# Minibinder designs against a putative dihydroxyacetone kinase regulator

Target, a putative dihydroxyacetone kinase regulator (possibly a single domain): MPREKPLYRDTLVTVRARAAELYPGEMLFGPTKVAKILGRSRSWVWLHYGSIRDMTCEQIASLIS

Starting minibinder: SVAREVERLLSIIGELLQAARNALNAGTLTQALVDEIQREIDAADREFAKAPEDDPALADSREFFRHLKKYHEMVKRKWRARQ

Every structure and outcome here reflects how a computational model saw the interface, and none was measured in a laboratory.

## Design 1: L10A/E63N

L10, in the binder's first helix, grazed the target's R42, and E63, in its third helix, grazed the target's S43. With both replaced, the design ranked far worse than the start and had no reliable binding pose. Such faint contacts did not explain the drop. The smaller alanine may have loosened the binder's own packing, and asparagine favors helices less than glutamate does, but neither replacement was tested alone.

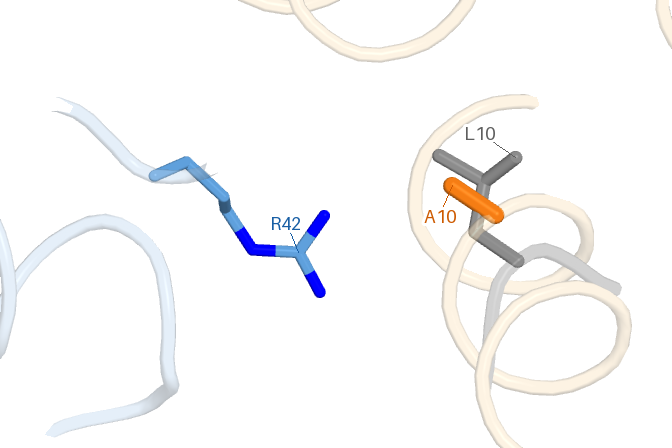
L10A beside the target's R42, with the old side chain in gray, the new one in orange and target residues in blue. Dashes in these pictures mark polar contacts in a single prediction; the text follows the consensus of the predictions, so the two can differ.

## Design 2: L10K/F64L

The binder's L10 lay at the edge of R42, while F64, in the third helix, rested against R42, S43 and W46 of a target helix. Predicted affinity was much lower than for the starting design, and the binder could not be placed with confidence. Lysine may have been repelled by R42, or leucine may have been a poor substitute for a broad, flat ring. The pair left these possibilities unresolved.

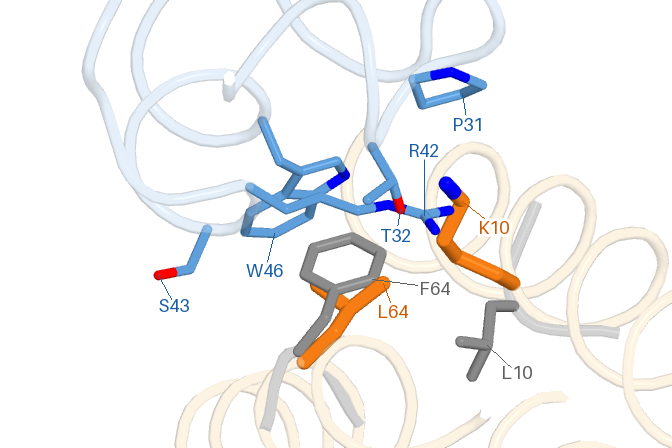
F64L and L10K overlaid on the earlier design's pose, with target residues P31, T32, R42, S43 and W46.

## Design 3: D60P

D60, in the binder's third helix, lay against the target's T32 and formed a salt bridge with its K36. Proline here ranked worse than the start. P60 still touched T32, but the salt bridge was gone. The binder's E7 gained contact with the target's P31 and hydrogen bonds to the side chain and backbone of T32. These apparently did not make up for the lost charge pairing, or for any strain proline put on the helix.

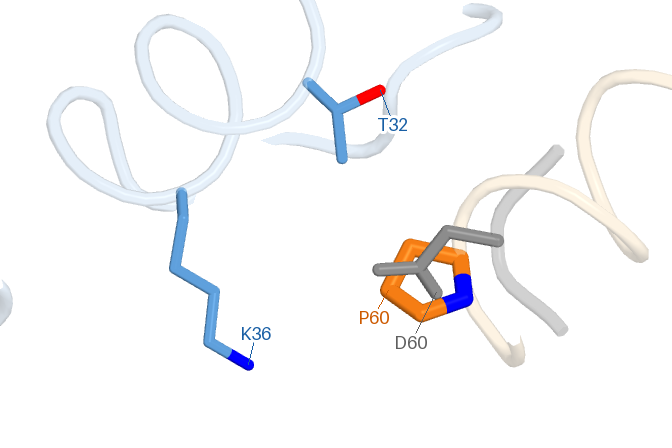
D60P with the target's T32 and K36.

## Design 4: F64I

This design changed only F64, the binder ring that sat against the target's R42, S43 and W46. It ranked far below the starting sequence, with no dependable pose. Isoleucine is hydrophobic too, so that property alone was evidently not enough. Its shorter, branched side chain probably could not cover the same surface.

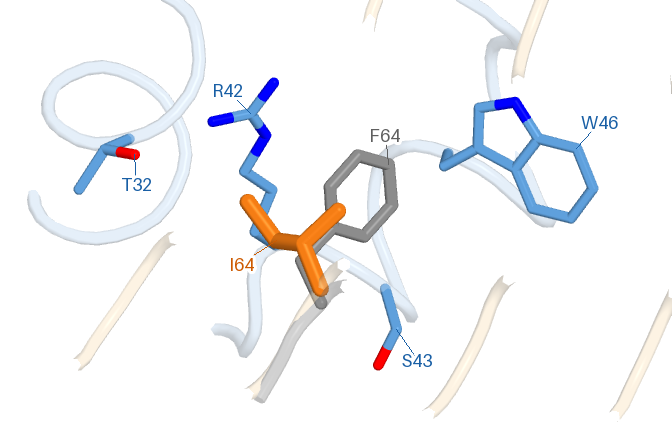
F64I overlaid on the earlier design's pose, with target residues T32, R42, S43 and W46.

## Design 5: S11N

S11, in the binder's first helix, only brushed S51 in a target loop. Asparagine left predicted affinity about unchanged, and the starting sequence remained the best design so far. N11 hydrogen-bonded to the target's R42, while the binder's E7 lost its salt bridge to that arginine and bonded to T32 instead. The binder's Q18 also gained hydrogen bonds to the side chain and backbone of S51. The gains and the loss seemed to cancel.

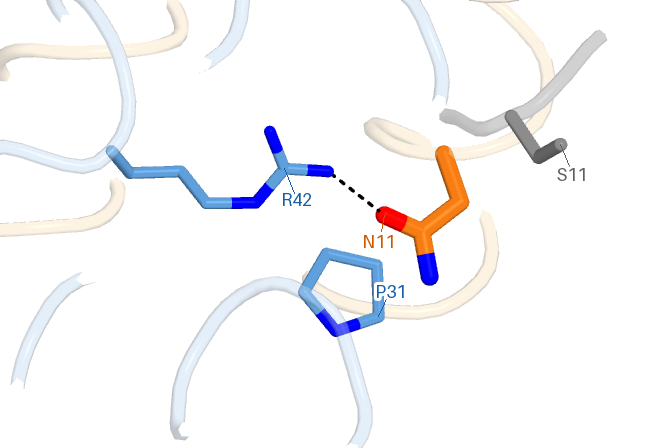
S11N with the target's P31 and R42.

## Design 6: E7I/E63R

In the starting binder, E7 of the first helix formed a salt bridge with the target's R42, and E63 made marginal contact with S43. Replacing them gave a much lower predicted affinity, and no convincing complex emerged. Isoleucine cannot pair with arginine, and the two replacements together made the binder more positive near the target's basic R42 and K36. Either could have been responsible.

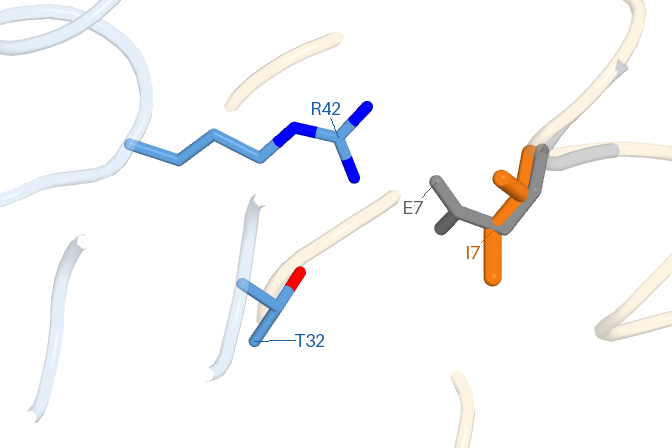
E7I overlaid on the earlier design's pose, with the target's T32 and R42.

## Design 7: F64W

Tryptophan took the place of the binder's F64, which had leaned on the target's R42, S43 and W46. The variant ranked far worse than the start, and its placement was uncertain. An aromatic side chain was therefore no guarantee of a fit. Together with design 4, this suggested a site sensitive to both size and shape, where the larger indole had too little room.

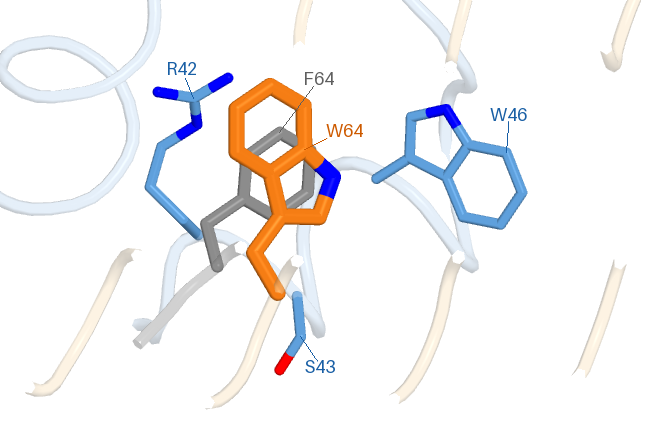
F64W with the target's R42, S43 and W46.

## Design 8: Q18G/F64H

The binder's Q18, in the first helix, lay against the target's W46 and hydrogen-bonded to its backbone, while F64 covered R42, S43 and W46. Predicted affinity was lower than at the start. H64 kept the contacts of phenylalanine and added a hydrogen bond to S43, whereas G18 scarcely reached W46. A flat ring of similar size thus seemed able to occupy position 64. The cost could have come from histidine's polarity, the missing glutamine contacts or glycine's weak preference for helices.

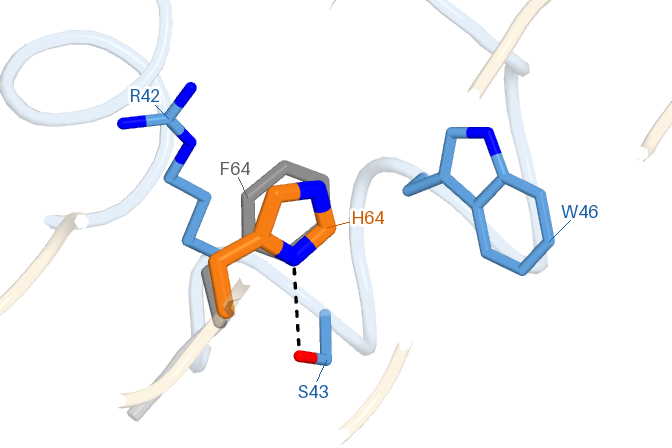
F64H with the target's R42, S43 and W46.

## Design 9: G14W

G14, in the binder's first helix, came close enough to the target's W46 for a hydrogen bond through its own backbone. With tryptophan there, the ranking fell far below that of the starting design, and no trustworthy pose was found. Having no side chain probably let glycine bring the helix right up to W46, an approach that a bulky ring would obstruct.

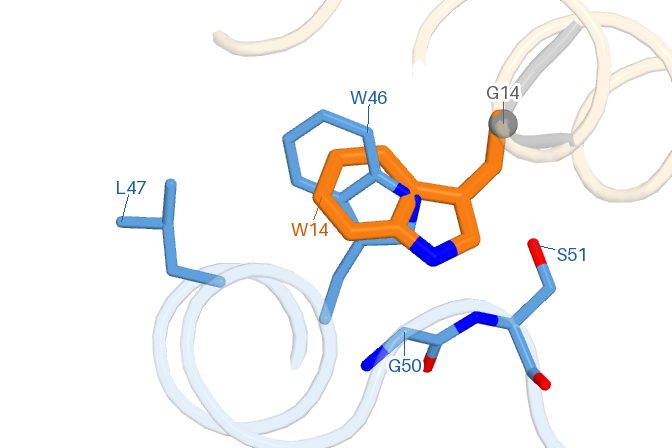
G14W overlaid on the earlier design's pose, with target residues W46, L47, G50 and S51.

## Design 10: E7R

The binder's E7, salt-bridged to the target's R42, became arginine. This design ranked far worse than the start and lacked a well-defined binding mode. Reversing the charge likely turned an attraction to R42 into a repulsion. Design 5 had lost the same salt bridge at no net cost, but it had kept the glutamate and formed other hydrogen bonds.

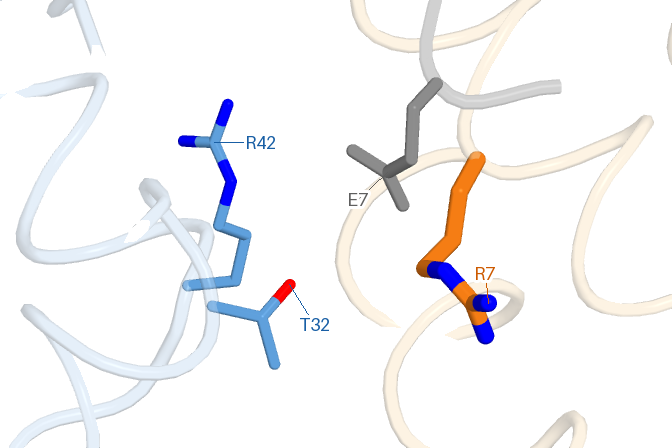
E7R with the target's T32 and R42.

## Design 11: E7K

Lysine was the next replacement for E7, the binder's acidic partner for the target's R42. Relative to the start, predicted affinity was much lower. K7 made no lasting contact with the target, although the binder's Q18 picked up a hydrogen bond to the backbone of S51. As with arginine, a positive charge appeared ill suited to the neighborhood of R42.

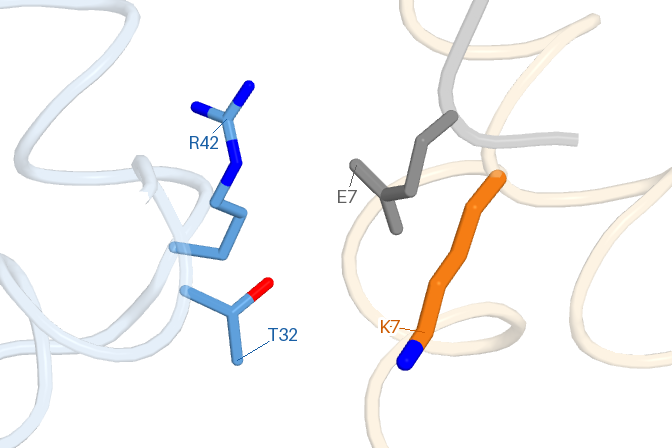
E7K with the target's T32 and R42.

## Design 12: L68F

L68, a helical turn beyond F64 in the binder, rested on the target's W46. Phenylalanine at this position ranked far worse than the starting leucine, leaving the complex without a credible pose. Although aromatic rings often pack well together, this one may have crowded W46 or disturbed the binder's own helices.

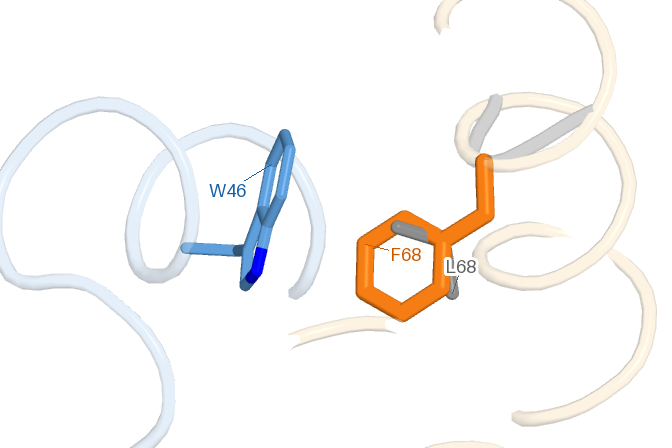
L68F overlaid on the earlier design's pose, with the target's W46.

## Design 13: G14L/F64E

Both original binder residues met the target's W46: G14 through a backbone hydrogen bond, and F64 through packing that extended to R42 and S43. The double replacement had much lower predicted affinity than the start and could not be reliably positioned. Leucine may have blocked the close approach at position 14. Glutamate could in principle have paired with R42, but it removed the ring and put a charge against W46. Their separate effects were unknown.

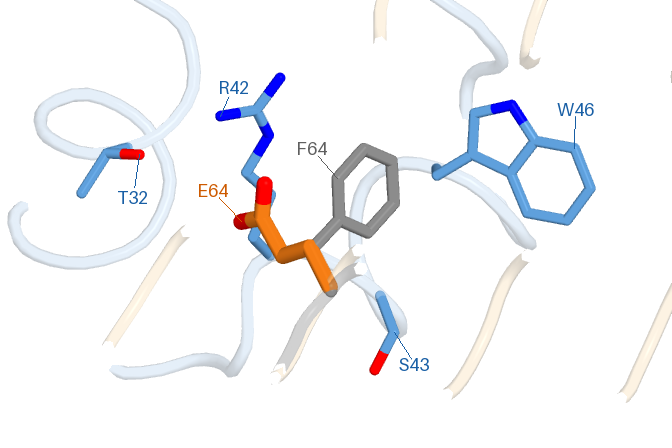
F64E overlaid on the earlier design's pose, with target residues T32, R42, S43 and W46.

## Design 14: H67F

H67, in the binder's third helix, lay against the target's S43. With phenylalanine, the design ranked better than the start and became the best design so far, so H67F was carried forward. F67 kept the S43 contact and also reached W46 and L47, while the binder's Q18 gained a hydrogen bond to the backbone of S51. The nonpolar ring probably suited this exposed hydrophobic patch better than the more polar histidine had.

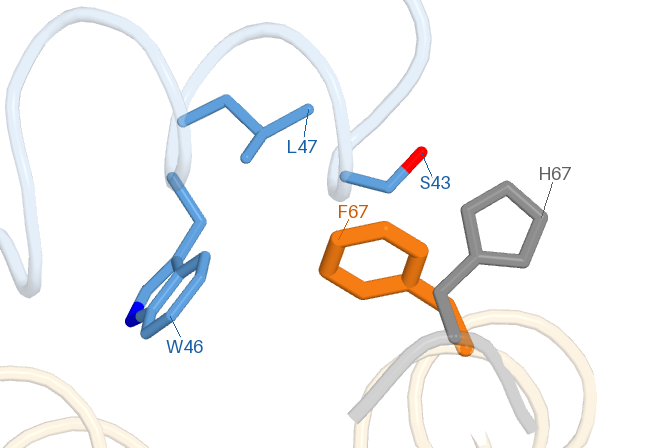
H67F with the target's S43, W46 and L47.

## Design 15: S11N/M74K

In the H67F binder, S11 just reached the target's S51, and M74, in the third helix, had no persistent target contact. Predicted affinity was higher with the two replacements, and both were kept in what was now the best design so far. N11 hydrogen-bonded to the target's R42, this time with the E7 salt bridge intact. K74 stayed clear of the target, and the binder's Q18 stopped packing against W46.

Engaging R42 from both positions 7 and 11 may have helped. However, S11N alone had made no difference on the starting sequence, and M74K was never tested separately, so the gain could not be assigned to either.

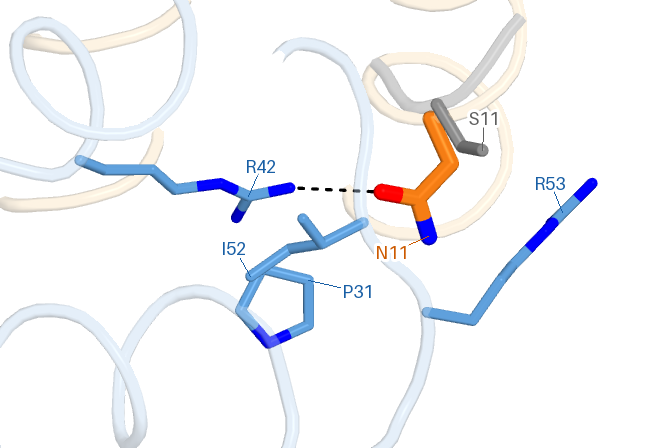
S11N with the target's P31, R42, I52 and R53.

## Design 16: L10I

The binder's L10, still only skimming the target's R42, became isoleucine. The result ranked about level with the best design so far, and leucine was retained. I10 touched R42 just as lightly. A hydrophobic residue of the same size seemed interchangeable here, consistent with a role mainly in the binder's own packing.

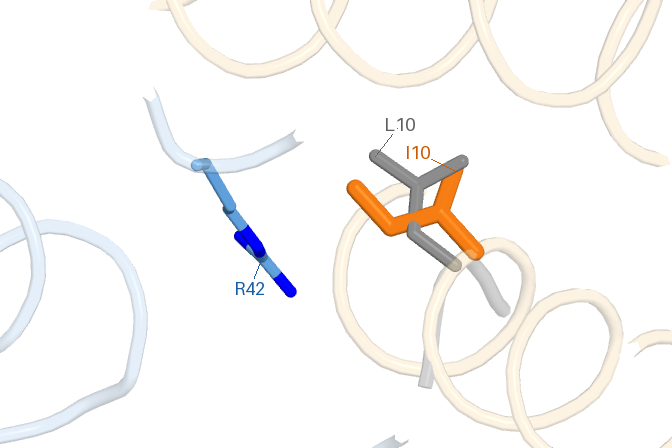
L10I with the target's R42.

## The overall best design

Design 15, carrying S11N/H67F/M74K, was the best overall. It ranked far better than the start, and its interface was predicted with confidence.

Final sequence: SVAREVERLLNIIGELLQAARNALNAGTLTQALVDEIQREIDAADREFAKAPEDDPALADSREFFRFLKKYHEKVKRKWRARQ

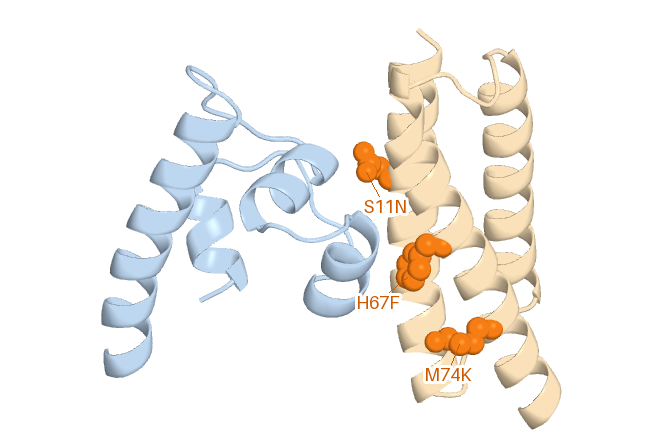
The whole final complex, with the target in pale blue, the binder in pale orange and side chains that differ from the start as orange spheres.

## What the predictions favored

The modelled interface centered on the target's W46, flanked by the binder's first and third helices. The predictions favored phenylalanine at binder position 64, against R42, S43 and W46, and at position 67, reaching across to L47. Glycine at 14 appeared to allow a close backbone approach to W46. L17 and Y71 also packed against that tryptophan but were never varied.

Around this core, the predictions favored acidic binder residues facing the target's basic ones: E7 opposite R42 and D60 opposite K36. N11 offered R42 another hydrogen bond, though its individual benefit was unproven. At the target's loop, the binder's E15 backbone bonded to S51, and Q18 touched G50 and bonded to the S51 backbone. Binder position 10 accepted either leucine or isoleucine.

The single replacements argued for avoiding positive charge at binder position 7, a bulky ring at 14, proline at 60, isoleucine or tryptophan at 64, and phenylalanine at 68. Overall, the predictions favored closely fitted nonpolar side chains around the target's W46 and L47, bordered by acidic and polar partners for its charged residues and loop.